# Nanobody variants against a UPF0147 family protein

The target was a UPF0147 family protein from Candidatus Woesearchaeota archaeon.

Target sequence: MVGKKQVDQVIEFLSDLKEESGVPKNVKSKIQEIINSLHDRSDISIKINKALTNLEEIADDANMQSYTRTQIWNVISLLEKLAC

Starting nanobody, numbered sequentially along the chain: EVQLQASGGGLVQAGGSLRLSCAASGRTFDIALYAWFRQAPGKEREFVTAINWKGKVISYTDSVKGRFTISRDNAKNTVYLEMNSLKPEDTAVYYCATFGFVLDDDSDGLILKKYWGQGTQVTVSS

Computed backbone of the complex, before any changes:
């Protein structure tokens, strides 16, 4: 079961990750798009599945530092558990 | 809590190979990722590689690409680092780590937990 609190915490985590030094503009923009989708007024389950799709699309981006990529996968893992 | 036990380090000559193991025990159901880090004398701890819960390698730091291979055995809750073509600059204490979000019982909030194993020394002589 996923609540608004957990979604807000994911948004906060992604916001911090986006501002880490060394994050390229294209990655910042993609993370911002995911944050925007999580703010959408859709059902929580819809928002999580959309975020998962978008996160998986950027997780393989070659223009991404290992730390940032690792944290993207942490968020994916979390959202998959919350979607069940 | 998760406990991580790294092993397999030792002394090896340049060009040699070692296999490190990281066994996880305790509450492992929340573990999303395993990672290897290393710390050479006088340097900050650096990321080496990570693998996710599906067995997909997330990345390798550039200095080890083509020489190191991470893998995992989910049945044993164990992660391996195969190190080939070792160089003196690979000399370091190698740490395994895991990352995962857990539910905070007090607030229903999520916390990212980081668990570190004890390191294992790898020494590569010229």
């Amino acid at each position: 079961m996923v609540g608004k609190k957990q979604v807000d915490q994911v948004i906060e985590f992604l916001s911090d990750l986006k501002e880490e030094s060394g994050v390229p503009k294209n990655v910042k923009s993609k993370i911002q798009e995911i944050i925007n989708s999580l703010h959408d007024r859709s059902d929580i389950s819809i928002k999580i599945n959309k975020a998962l799709t978008n996160l998986e699309e950027i997780a393989d981006d070659a223009n991404m530092q290992s730390y940032t990529r690792t944290q993207i996968w942490n968020v994916i893992s979390l959202l998959e558990k919350l979607a069940c | 809590e998760v406990q991580l036990q790294a092993s397999g380090g030792g002394l090896v000559q340049a060009g040699g190979s070692l296999r490190l193991s990281c066994a996880a025990s305790g509450r492992t159901f929340d573990i999303a990722l395993y990672a290897w880090f290393r710390q050479a004398p006088g340097k900050e701890r650096e990321f080496v590689t990570a693998i996710n819960w599906k067995g997909k390698v997330i990345s390798y730091t550039d200095s080890v690409k083509g020489r190191f291979t991470i893998s995992r055995d989910n049945a044993k809750n164990t992660v391996y680092l195969e190190m080939n073509s070792l160089k003196p600059e690979d000399t370091a204490v190698y740490y395994c780590a895991t990352f995962g979000f857990v539910l905070d019982d007090d607030s229903d909030g999520l916390i990212l937990k980081k668990y570190w194993g004890q390191g294992t020394q790898v020494t590569v002589s010229s």

All structures and binding outcomes described here were computational predictions, and none was measured.

## Leu33→Ser

Leu33→Ser, in the binder's CDR1, was predicted to diminish binding. The leucine had rested against target Thr70, Trp73 and Asn74, whereas the variant could not be placed reliably. A small polar serine probably covered this helical surface less well. The starting design remained the parent.

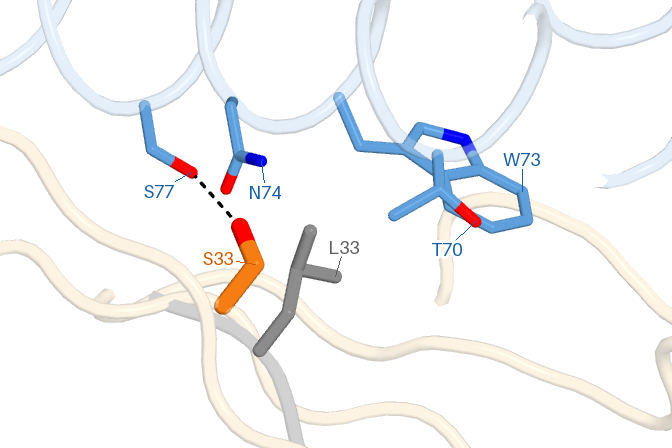
Leu33→Ser near target Thr70, Trp73, Asn74 and Ser77, with the old side chain gray, the new one orange and target residues blue. Dashes in these pictures mark polar contacts in a single prediction; the description keeps to bonds found in a majority of the models.

## Trp53→Asn + Leu112→Trp

Trp53→Asn + Leu112→Trp left predicted binding about the same. In CDR2, Trp53 had covered target Trp73, Ile76, Ser77 and Glu80, while asparagine only grazed Ser77. In CDR3, Trp112 kept leucine's contact with target Phe13 and added Asn74. Either loss and gain cancelled or neither mattered much, and the parent stayed.

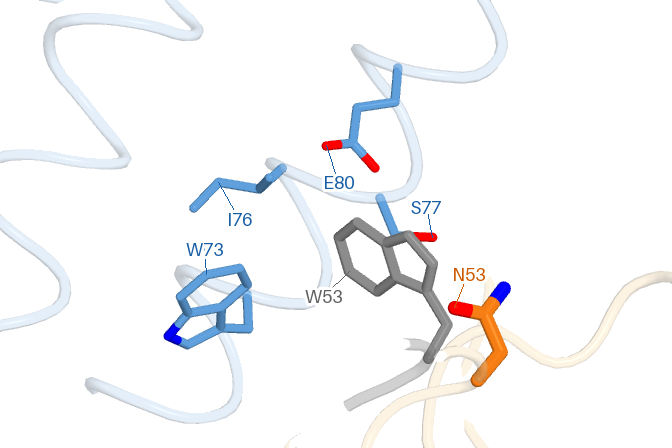
Trp53→Asn beside target Trp73, Ile76, Ser77 and Glu80.

## Ser59→Tyr + Asp108→Gly + Leu112→Ile

With Ser59→Tyr + Asp108→Gly + Leu112→Ile, the modelled interface deteriorated. In the parent, Ser59 had brushed target Ser66 and Arg69, the Asp108 backbone had hydrogen-bonded to target Gln6, and Leu112 had leaned on target Phe13. The variant's placement was too uncertain to show which change hurt, and it was dropped.

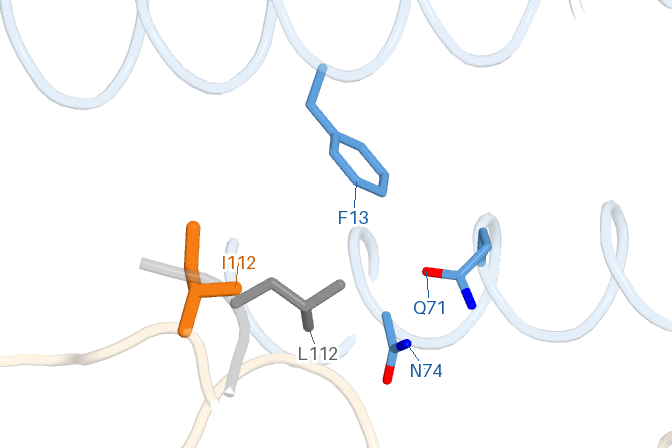
Leu112→Ile, overlaid on the parent's pose, near target Phe13, Gln71 and Asn74.

## Ile58→Val + Phe99→His + Gly109→Trp

The Ile58→Val + Phe99→His + Gly109→Trp variant was predicted to bind worse and was set aside. Binder Ile58 had lain against target Arg69 and Trp73. In CDR3, Phe99 had skimmed target Asn74, and Gly109 target Lys5 and Gln9. No dependable arrangement emerged, so lost nonpolar surface and crowding by tryptophan remained only possible causes.

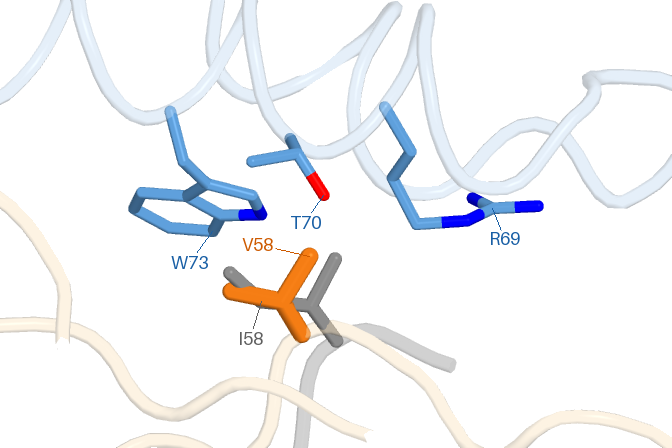
Ile58→Val with target Arg69, Thr70 and Trp73.

## Asn52→Ile

Asn52→Ile, in CDR2, made little difference to predicted binding and was not retained. The asparagine had made only marginal contact with target Trp73. The variant's position on the target was uncertain, so its contacts offered no explanation.

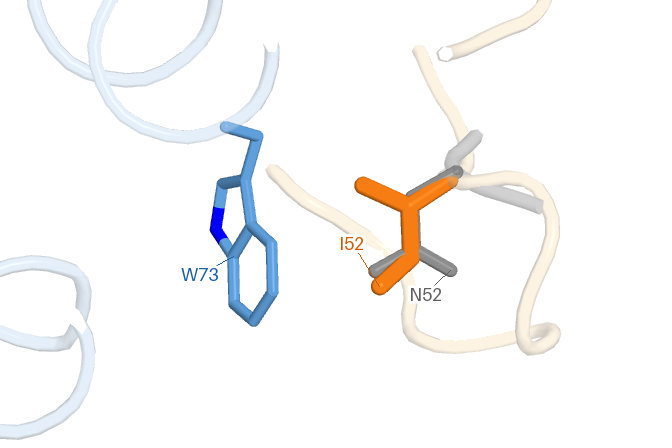
Asn52→Ile next to target Trp73.

## Gly109→Asp

Gly109→Asp was predicted to boost binding. Where this CDR3 glycine had scarcely reached target Lys5 and Gln9, aspartate formed a salt bridge with the lysine and a hydrogen bond with the glutamine. A carboxylate plausibly suited both the positive charge and the neighbouring amide. This variant became the parent.

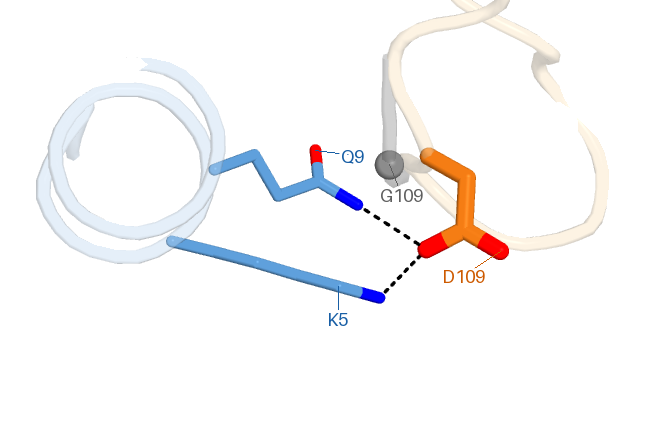
Gly109→Asp with target Lys5 and Gln9.

## Asn52→Val

After Asn52→Val, predicted binding was essentially unchanged. Valine settled against target Trp73 more fully than asparagine had, but binder Trp53 lost its packing with target Trp73, Ile76 and Ser77. The loop appeared to trade one contact for others, and the parent stood.

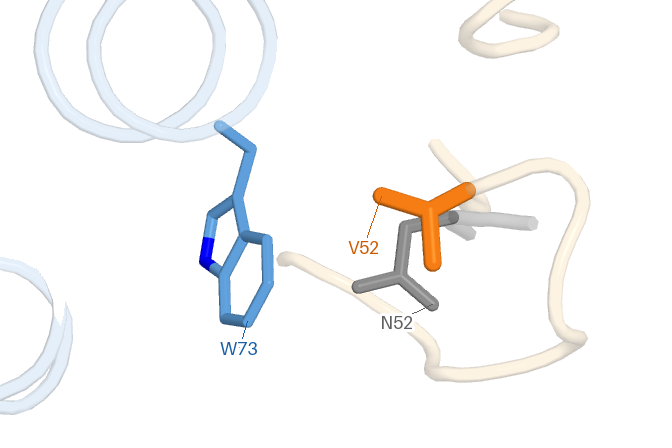
Asn52→Val beside target Trp73.

## Ala32→His + Leu33→Ile + Asn52→Phe

Ala32→His + Leu33→Ile + Asn52→Phe was predicted to bind about as well as the parent, which was kept. Replacing a loosely engaged alanine, His32 hydrogen-bonded to target Asn74 and Lys81 and met Ser77 and Leu78. Binder Ile33 added target Trp73 and Asn74 to the Thr70 contact, and binder Phe52 covered target Trp73 and Ser77. Binder Trp53 again lost its packing, which suggested that these side chains competed for the same surface.

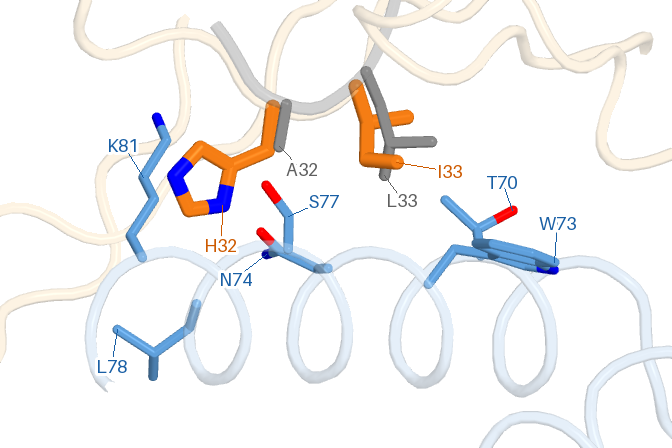
Leu33→Ile and Ala32→His among target Thr70, Trp73, Asn74, Ser77, Leu78 and Lys81.

## Leu110→Val

The modelled interface held steady with Leu110→Val, in CDR3. Like leucine, valine sat against target Gln6, Gln9 and Leu78, with a backbone hydrogen bond to Gln9. A shorter branched side chain seemed sufficient here, but it was not carried forward.

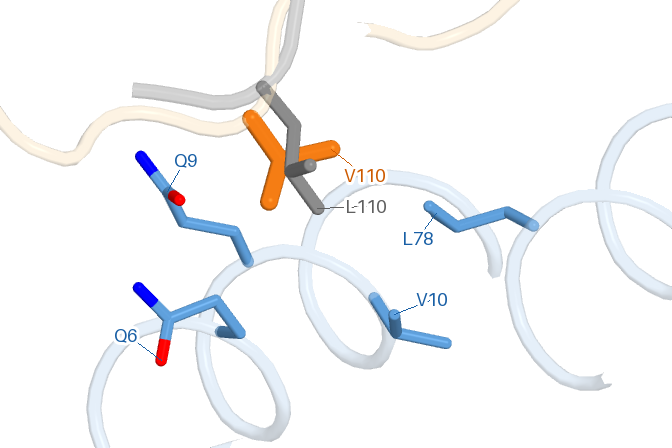
Leu110→Val with target Gln6, Gln9, Val10 and Leu78.

## Ala50→Ser + Ile58→Trp + Ser59→Leu

Ala50→Ser + Ile58→Trp + Ser59→Leu was predicted to diminish binding sharply. In the parent's CDR2, Ala50 had lightly met target Thr70, Ile58 had pressed against target Arg69 and Trp73, and Ser59 had hydrogen-bonded to target Ser66. The variant found no convincing placement and was discarded. Leucine's lack of a hydroxyl and tryptophan's bulk were plausible causes, though neither was isolated.

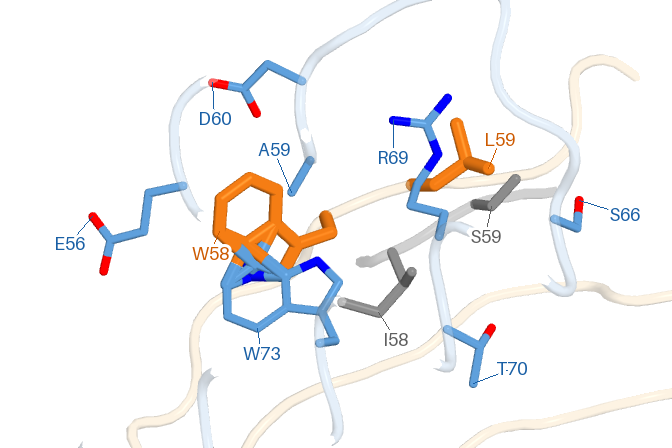
Ile58→Trp and Ser59→Leu near target Asp60, Ser66, Arg69, Thr70 and Trp73.

## Ala32→Asp + Phe101→Trp

The modelled interface improved with Ala32→Asp + Phe101→Trp. Binder Ala32 had only grazed target Asn74 and Ser77, whereas aspartate lay against Ser77 and formed a salt bridge with target Lys81. In CDR3, Trp101 kept phenylalanine's packing with target Phe13 and Leu78, hydrogen-bonded to the backbone of target Asn74, and bonded to Lys81 through its own backbone.

These polar links apparently outweighed the contacts lost between binder Leu33 and target Thr70, and between binder Trp53 and target Trp73 and Ile76. Both changes entered the parent, their separate contributions unknown.

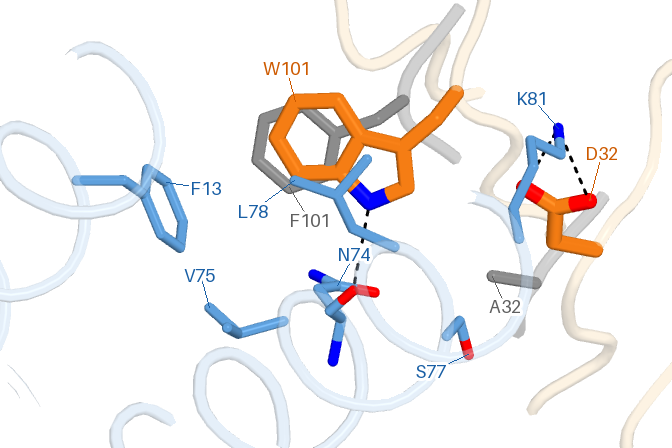
Phe101→Trp and Ala32→Asp with target Phe13, Asn74, Ser77, Leu78 and Lys81.

## Asp108→Gly

Asp108→Gly alone was predicted to bind better and became the parent. Glycine gave up aspartate's contact with target Lys5 but preserved the backbone hydrogen bond to target Gln6. Elsewhere, binder Lys56 gained a salt bridge with target Asp60, and binder Ser59 met target Ser66 and hydrogen-bonded to its backbone. A more flexible CDR3 may have let the nanobody reseat. The earlier setback involving this change presumably reflected its companions or the different parent.

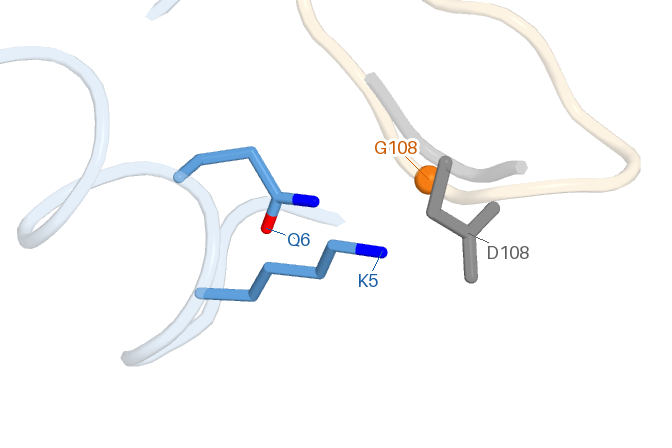
Asp108→Gly beside target Lys5 and Gln6.

## Phe99→Tyr

Phe99→Tyr was predicted to bind worse and was dropped. Tyrosine made fuller contact with target Asn74 than phenylalanine had, and binder Trp101 also closed against that residue. However, the binder's framework Phe47 lost target Tyr67 and Thr70, and its Ser59 lost the bond to the target Ser66 backbone. Accommodating the added hydroxyl may have shifted the binder away from that patch.

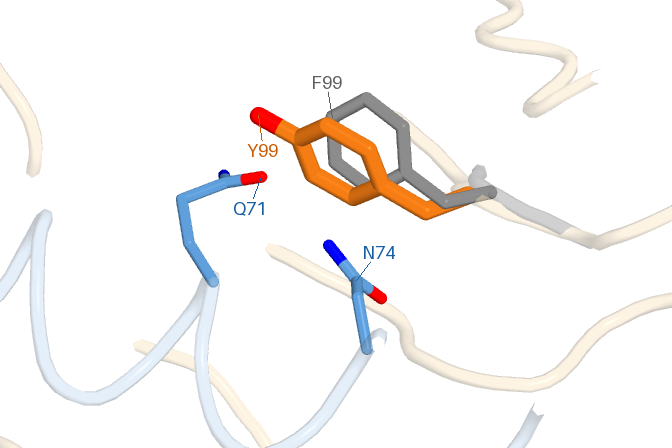
Phe99→Tyr near target Gln71 and Asn74.

## Ile58→Leu + Phe99→Leu + Ser107→Thr

Under Ile58→Leu + Phe99→Leu + Ser107→Thr, the modelled interface deteriorated, so the parent remained. Binder Leu58 kept target Trp73 but lost Arg69, and the salt bridge from binder Lys56 to target Asp60 disappeared. Binder Leu99 stayed peripheral, and Thr107 retained serine's backbone bond to target Lys5. The losses pointed to CDR2, although no change was isolated.

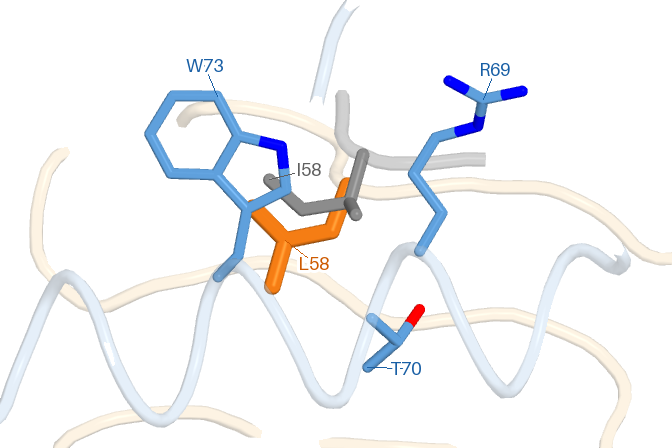
Ile58→Leu with target Arg69, Thr70 and Trp73.

## Val57→Lys + Ser107→Thr + Leu110→Ile

Together, Val57→Lys + Ser107→Thr + Leu110→Ile were predicted to boost binding. Binder Val57 had lacked a lasting contact, but lysine lay against target Trp73, whose aromatic ring could suit a long, positively charged side chain. Binder Thr107 kept the backbone bond to target Lys5. Binder Ile110 retained leucine's contacts with target Gln6, Phe13, Leu78 and Leu82, and added packing to its backbone bond with Gln9.

Binder Ser59 gained target Trp73, and binder Trp101 engaged target Asn74 more fully. Meanwhile, binder Lys54 and Lys56 lost their salt bridges to target Glu80 and Asp60, and Lys56 left Trp73. All the changes were kept, with none individually credited.

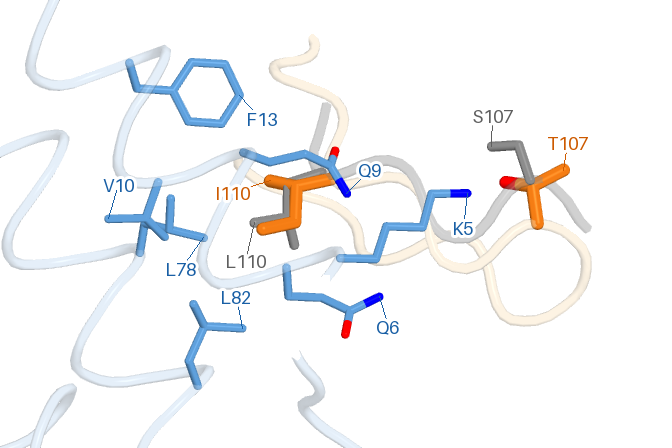
Leu110→Ile and Ser107→Thr among target Lys5, Gln6, Gln9, Phe13, Leu78 and Leu82.

## Asp30→Asn + Ala50→Leu + Leu112→Tyr

Asp30→Asn + Ala50→Leu + Leu112→Tyr was predicted to bind far worse. Each formerly marginal binder position gained a contact: Asn30 a backbone hydrogen bond to target Lys81, Leu50 packing with target Trp73, and Tyr112 a hydrogen bond to target Asn74. Yet binder Asp32 lost its salt bridge to Lys81, binder Phe37 left target Tyr67, and binder Leu33 moved from target Thr70 to Trp73, Asn74 and Ser77. The added bulk may have displaced more valuable interactions, and the variant was discarded.

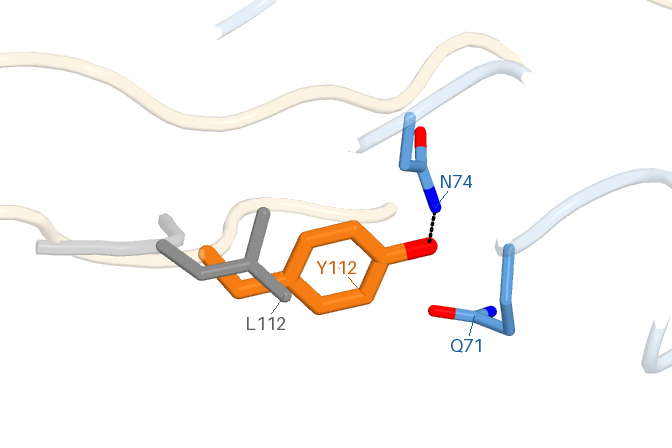
Leu112→Tyr beside target Gln71 and Asn74.

## The resulting design

The best design carried Ala32→Asp + Val57→Lys + Phe101→Trp + Ser107→Thr + Asp108→Gly + Gly109→Asp + Leu110→Ile. It was predicted to bind far better than the start, with moderate confidence in its modelled interface.

Final sequence: EVQLQASGGGLVQAGGSLRLSCAASGRTFDIDLYAWFRQAPGKEREFVTAINWKGKKISYTDSVKGRFTISRDNAKNTVYLEMNSLKPEDTAVYYCATFGWVLDDDTGDIILKKYWGQGTQVTVSS

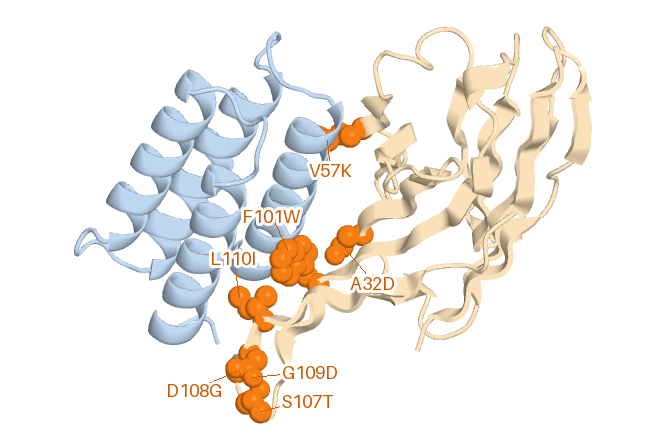
The final complex, with the target pale blue, the binder pale orange and side chains that differ from the start as orange spheres.

## What the predictions favored

The predictions favored acidic binder residues facing the target's lysines: Asp109 at Lys5 and, within a paired change, Asp32 at Lys81. The nonpolar patch around target Phe13 and Leu78 suited a large aromatic at binder position 101 and a branched aliphatic at 110. Binder positions 107 and 108 bonded through their backbones, with glycine preferred at 108. The binder's framework Phe37 and Phe47 covered target Tyr67, while its long Lys57 and small, polar Ser59 met target Trp73.

The predictions disfavored serine at binder position 33 and tyrosine at 99. Variants replacing binder Ala50, Ile58 or Ser59 also fared worse, though always alongside other changes, and nonpolar residues at 52 brought no net gain. Extra contacts near target Trp73 and Asn74 did not pay when the framework lost its modelled hold on target Tyr67.